The starting design is an 89-residue helical minibinder that lies across strands and loops of guanylate kinase from Capnocytophaga. Its first, second and fourth helices meet the target through many salt bridges and several contacts with aromatic side chains. All structures and binding outcomes here come from predictions of the interface, and none has been tested by experiment.

Target sequence: MATIGRKGDFGYLNDNLLELQKEKDWLFITEDTSLINKYHFKKYDYYYGLVIKNTKITSAYSIYYYALYKGLKFFVENVIKNDIFILCPLEEAMIFFNDFPKQGYDPIYEIKESEVTDVWEERTPIKGFKFEEEPIVYLKKNGVWLVEH

Starting binder sequence: DNYRPLVRRLISVLKEEPVRYPLRSKEYITEEVLDKFKEIMKQFGAEELFDDFAKQFREAAKKAKDLEDLRDRLQRKIKEFFREQQRRQ

A model of the two together, with the target as the first chain:
Amino acid sequence: MATIGRKGDFGYLNDNLLELQKEKDWLFITEDTSLINKYHFKKYDYYYGLVIKNTKITSAYSIYYYALYKGLKFFVENVIKNDIFILCPLEEAMIFFNDFPKQGYDPIYEIKESEVTDVWEERTPIKGFKFEEEPIVYLKKNGVWLVEH
Amino acid sequence: DNYRPLVRRLISVLKEEPVRYPLRSKEYITEEVLDKFKEIMKQFGAEELFDDFAKQFREAAKKAKDLEDLRDRLQRKIKEFFREQQRRQ
């Protein structure tokens, strides 16, 4: 089971949460053949897509994950082996640890899950859509997992 | 089609970089992304394409007016480059 959810740009086509990708227009994209057939997705070079402006979209957000380590906010790039967080420091953490990136490389930290006190999801509006910012969703808070796995 | 999973992986990585560091320069973001791309292309057996890809990627990045334009241009470059490689096969 994944410790964090899917990252990227997402929106709802009715009750279906689908990834979004911009070509000339914004598209819903999917590999689910039942949805492709039901909604008549077109084949693009690298995915099947449905132009959004001809559909009803009820939400659209960029979804990313963050963690609190040593009291500072980090971007969660990935979780490996189900218990090792690959954390990238944000501005405040880089200043505090004096760990400024060198040319061509961001600093990364491999941190055991037990050393991370908070893990949360942020959903931010996508430019071009007029949806309001949603509240933060915590997965782990104050050392306690609020969701299974 | 040979490049589909690689292209999707590269686009995903590209989207994350400005989110992490929205105040970083275009050059910084471009080089950070290219370092990650080199490893990813190696994993997909496409390392021999990297030098040419990186050259074209940097050229596209220089034309960007801001970070949003950078993201759009670089996503387009990724798709265009591998479409051309597919066509040559």

Substitutions are always in the binder, and each design is compared with the baseline, the best design up to that point.

With R to H at position 20 and D to V at position 35, computed binding goes down. In helix 1, R20 rests against target F75 and C88 and forms salt bridges with target E77 and D106. The shorter, mostly neutral histidine meets only target Y64, and the binder shifts. Since D35 only grazes the target, the lost bridges are the likelier cause.

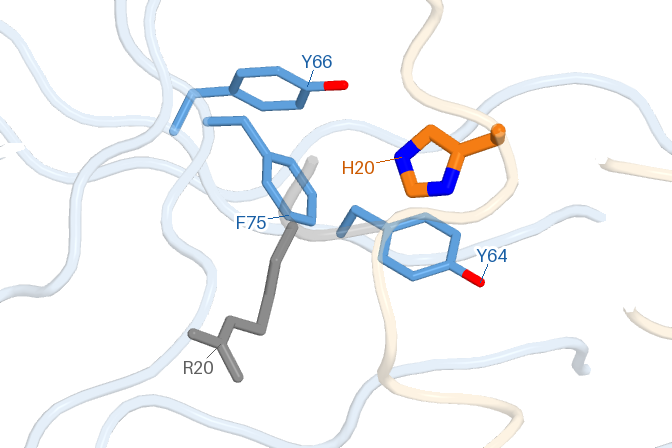
R to H at position 20 near target Y64, Y66 and F75, with the old binder laid onto the new pose, the old side chain gray, the new one orange and target residues blue. These views use one predicted model apiece and draw its polar contacts as dashes; the text follows the consensus of the predictions, so the two can differ.

Computed binding goes up with E to I at position 32 and K to M at position 79. In helix 2, E32 lies close to the like-charged target D106, whereas I32 leans on target P101 and K102. In helix 4, M79 gives up lysine's salt bridge to target E23 and packs against target E23, Y46 and Y47. Less repulsion or better packing could explain the gain, and both substitutions enter the baseline.

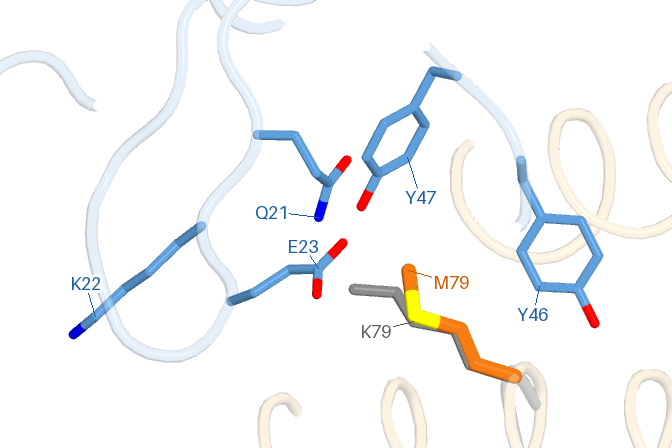
K to M at position 79, beside target E23, Y46 and Y47.

The next design combines R to F at position 4, R to M at position 8, E to L at position 16 and F to M at position 82, and computed binding goes down sharply. No reliable placement of the binder emerges. Removing the charged partners of target E31, E19 and K7 together may leave helix 1 poorly anchored.

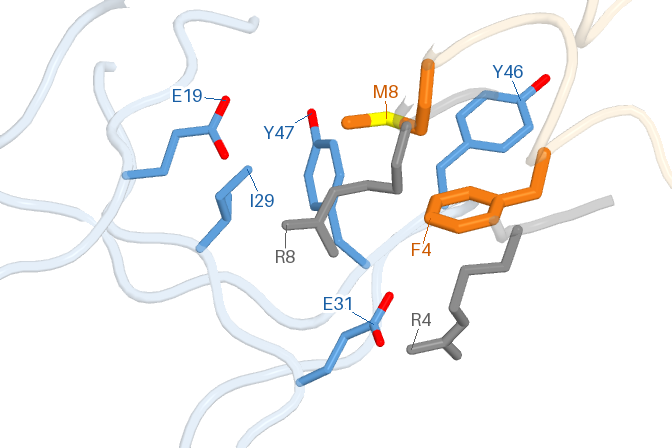
R to F at position 4 and R to M at position 8, near target E19, E31 and Y46.

Taking R to M at position 8, P to V at position 18, K to R at position 36 and M to F at position 79 sends computed binding up. M8 trades bridges to target E19 and E31 for contact with target Y47, R36 keeps lysine's acidic partners, and F79 adds target Q21. V18 has no lasting target contact, though losing proline may steady the helix. All four are carried forward, with their separate effects unknown.

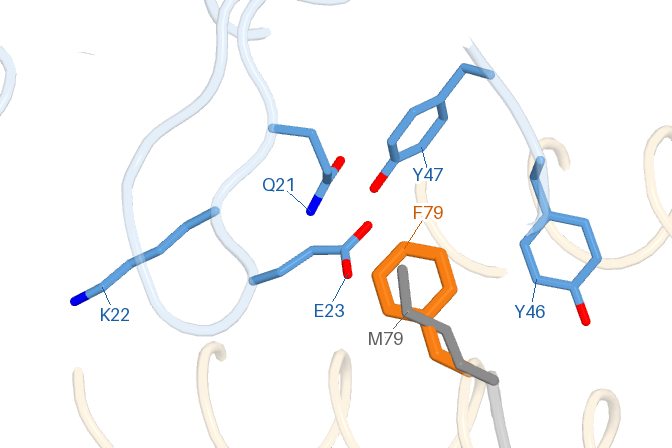
M to F at position 79, among target Q21, E23, Y46 and Y47.

After E to D at position 16, E to Q at position 17 and F to M at position 79, computed binding goes up. D16 retains the bridge to target K7, while Q17 removes a negative charge near target D106, a plausible source of the gain. M79 loses the phenylalanine's contacts with target Q21 and Y47. This design becomes the baseline.

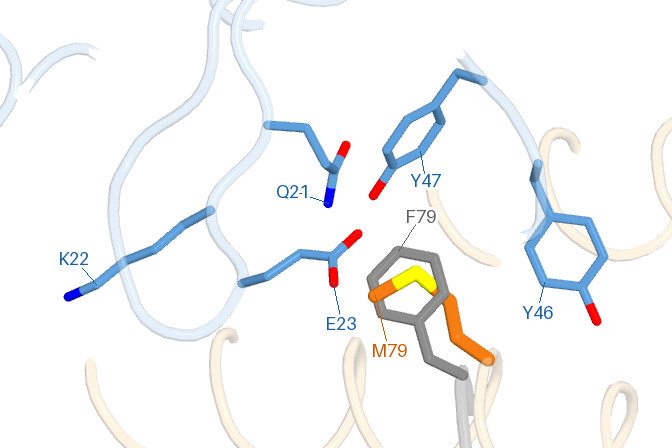
F to M at position 79, among target Q21, E23, Y46 and Y47.

For V to I at position 7, R to F at position 20 and F to S at position 82, computed binding goes far down. The complex is too uncertain for new contacts to be read, but phenylalanine cannot reproduce the bridge from R20 to target D106.

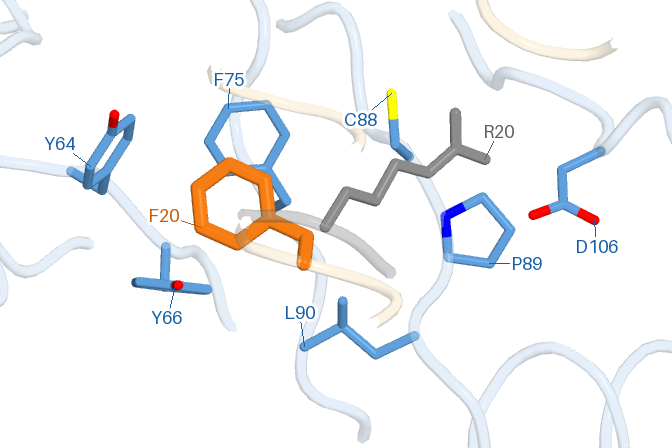
R to F at position 20, near target F75, C88 and D106.

Pairing I to L at position 40 with L to F at position 70 leaves computed binding about level. Neither position consistently touches the target before or after, and the baseline stays.

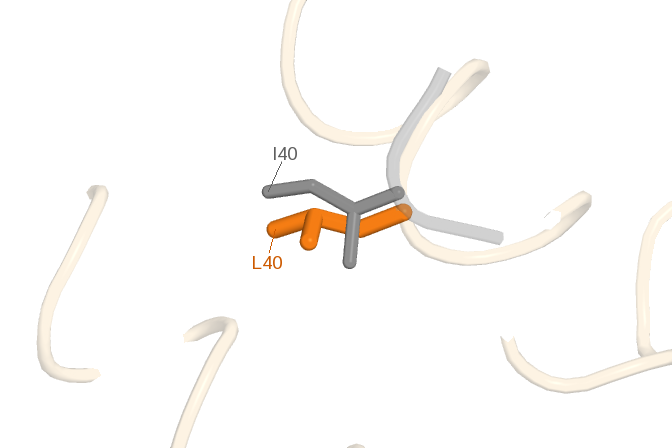
I to L at position 40, with no target residue close enough to draw.

Together, E to A at position 68, D to E at position 72, Q to W at position 75 and R to Q at position 83 drive computed binding steeply down. Helix 4 loses salt bridges to target K127, K22 and D45, along with Q75's hydrogen bonds to target Q21 and the K22 backbone. Tryptophan's packing against target Q21 and E23 apparently cannot replace this polar network.

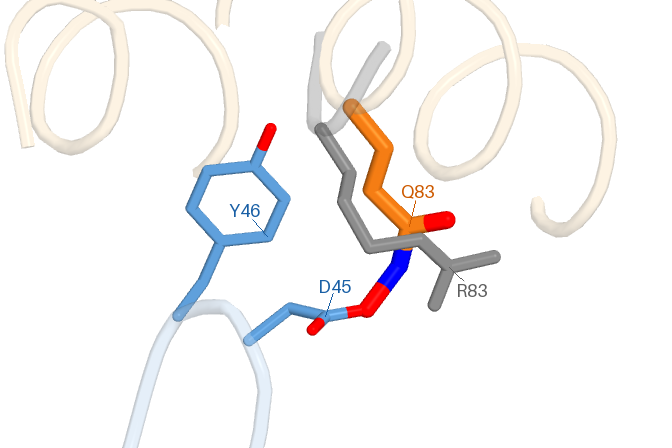
R to Q at position 83, beside target D45 and Y46.

With R to K at position 20 and I to A at position 32, computed binding holds steady. Lysine preserves the bridge to target D106, suggesting that a long, positive side chain is what matters here. A32 meets target Y105 in place of P101. Neither substitution is kept.

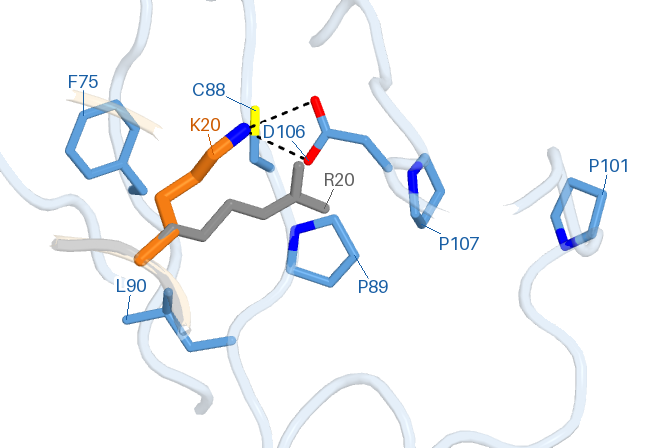
R to K at position 20, near target F75, C88 and D106.

A design with D to P at position 1, M to R at position 8, R to A at position 24 and R to Q at position 71 shows essentially unchanged computed binding. R8 regains a bridge to target E19, while those from R24 to target E91 and R71 to target D9 disappear. These two may be dispensable, or their loss may be offset.

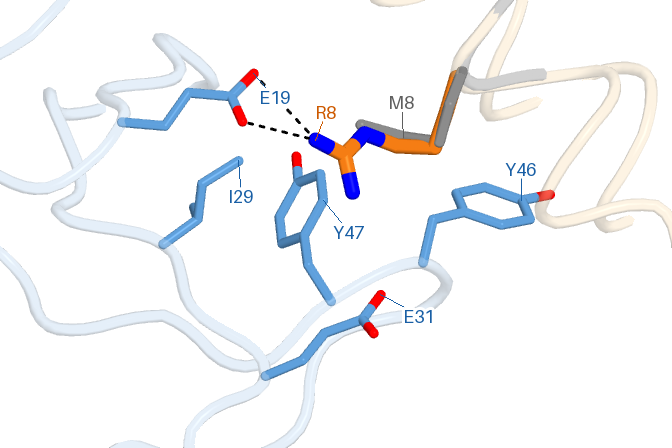
M to R at position 8, near target E19, E31 and Y47.

Substituting V to W at position 19, Y to L at position 28, Q to N at position 75 and R to K at position 83 takes computed binding far down. W19 reaches more of the target around Y64, and K83 keeps the bridge to target D45. However, L28 loses tyrosine's hold on target P101, and the shorter N75 misses the target K22 backbone. These losses, or crowding by tryptophan, could be responsible.

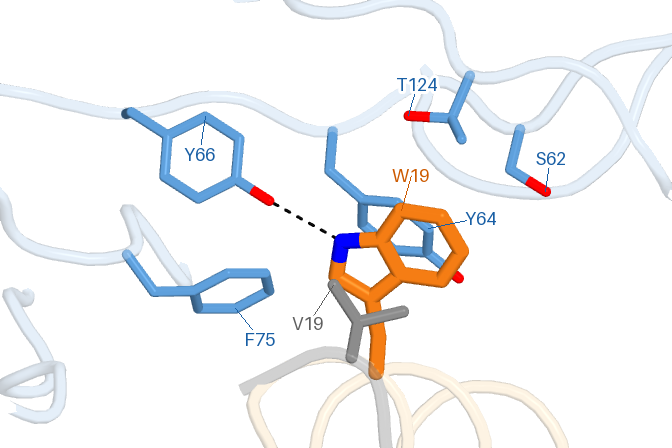
V to W at position 19, among target Y64, Y66 and F75.

Computed binding goes down with I to M at position 11, R to K at position 24, I to S at position 32 and R to P at position 83. S32 gains a hydrogen bond to target D106, but the bridges from positions 24 and 83 to target E91 and D45 vanish. Proline may also distort helix 4.

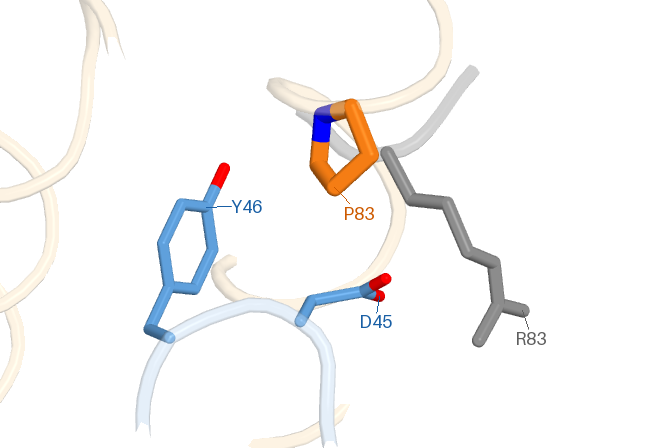
R to P at position 83, beside target D45 and Y46.

When V to P at position 7 joins R to H at position 20 and R to I at position 24, computed binding goes down a long way. H20 and I24 still touch the target but form no bridges to its D106 and E91. Binder R4 also lets go of target E31 and Y46, perhaps because proline disturbs helix 1.

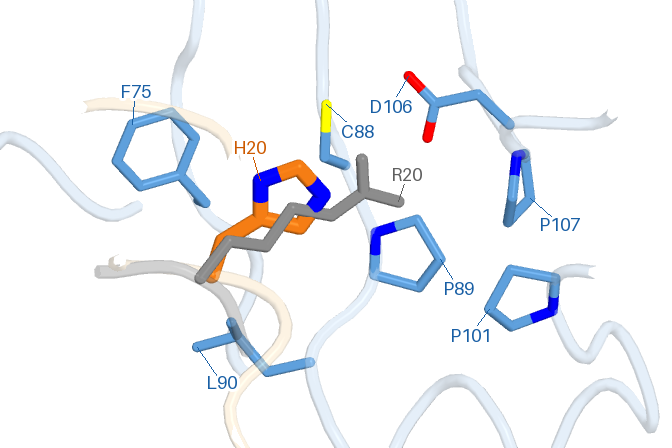
R to H at position 20, near target F75, C88, L90 and D106.

Making R to K at position 24 and R to P at position 71 hardly moves computed binding. The bridges to target E91 and D9 are again lost, now with no new contact in exchange, which suggests that they contribute little.

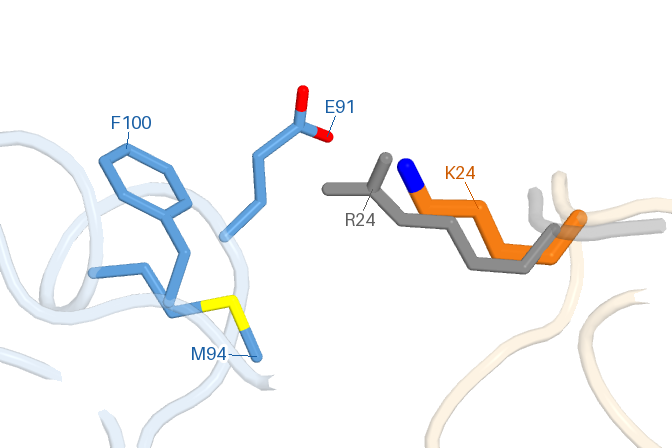
R to K at position 24, near target E91, M94 and F100.

With D to N at position 16, R to V at position 20 and R to W at position 71, computed binding goes down. N16 and V20 lie against target Y64 and F75 without the former bridges to target K7 and D106, and W71 makes no lasting contact. Since position 71 has tolerated change, the lost helix 1 charges are the stronger suspects.

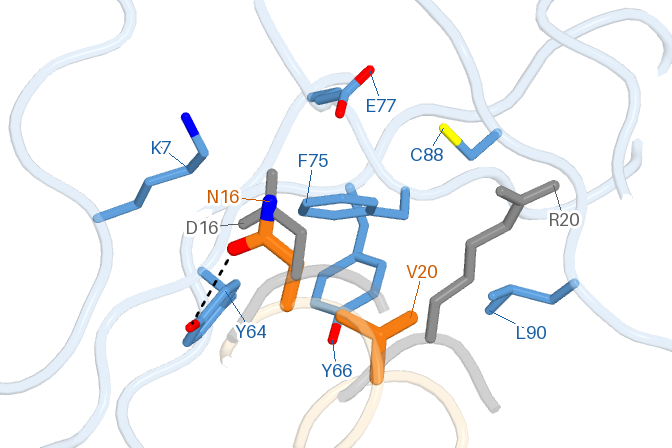
R to V at position 20 and D to N at position 16, near target K7, Y64 and F75.

Combining R to S at position 4, Q to I at position 17, R to K at position 36 and F to W at position 82 leaves computed binding much the same. S4 still touches target Y46 and K36 still pairs with target D106, so their lost bridges to target E31 and E77 seem expendable.

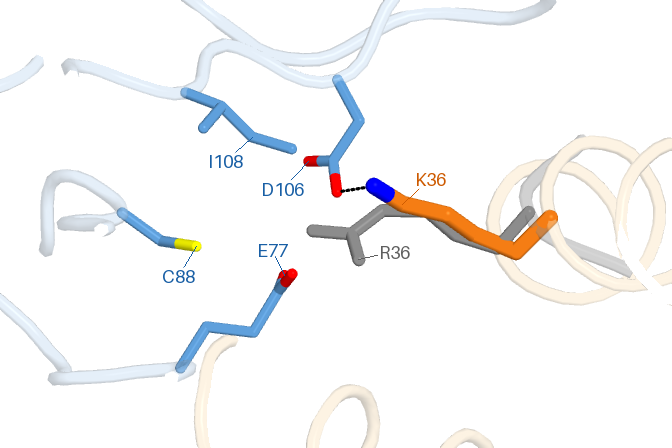
R to K at position 36, near target E77, D106 and I108.

Following I to T at position 11 and R to N at position 24, computed binding goes down. The bridge to target E91 and the packing of binder Y21 and Y28 against target P101 are lost, but both losses have been tolerated separately, so the contacts offer no clear explanation. Position 11 only brushes target Q21 either way, and isoleucine may instead support the binder's own fold.

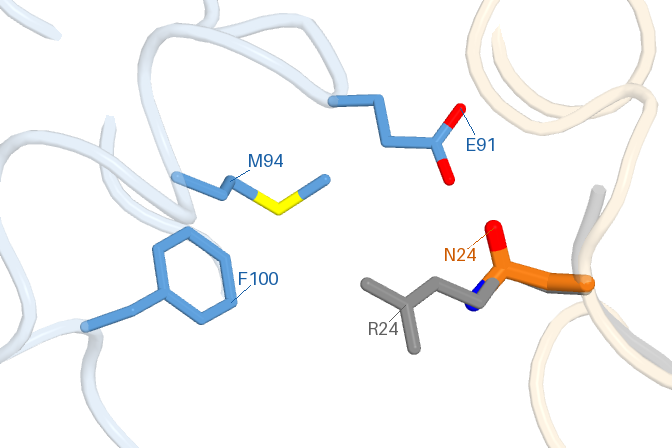
R to N at position 24, near target E91, M94 and F100.

The best design overall is the fifth, which differs from the start by M8, D16, Q17, V18, I32, R36 and M79. Its computed binding is far higher than the starting design's, and its interface is predicted with confidence.

Its sequence: DNYRPLVMRLISVLKDQVVRYPLRSKEYITEIVLDRFKEIMKQFGAEELFDDFAKQFREAAKKAKDLEDLRDRLQRKIMEFFREQQRRQ

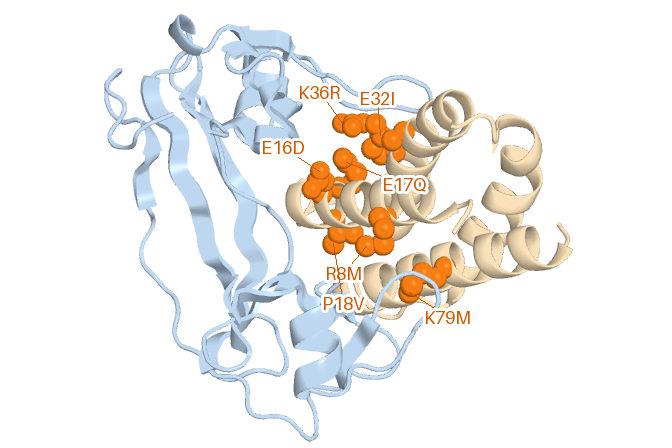
The whole final complex, with the target pale blue, the binder pale orange and side chains that differ from the start as orange spheres.

The predictions favor a binder that complements target D106, with arginine or lysine at positions 20 and 36 and uncharged residues at 17 and 32. They also favor nonpolar side chains at 8 and 79 against target Y47 and Y46, and a polar face on helix 4, where E68, D72, Q75 and R83 meet target K127, K22, Q21 and D45. An acid at 16 suits target K7, and Y28 suits target P101, while the bridges from 24 and 71 appear optional.

The predictions disfavor removing the positive charge at 20, stripping several polar contacts from helix 4, replacing I11, and introducing proline at 7 or 83 or tryptophan at 19 or 75. Because every design changes several residues at once, each of these preferences remains an inference.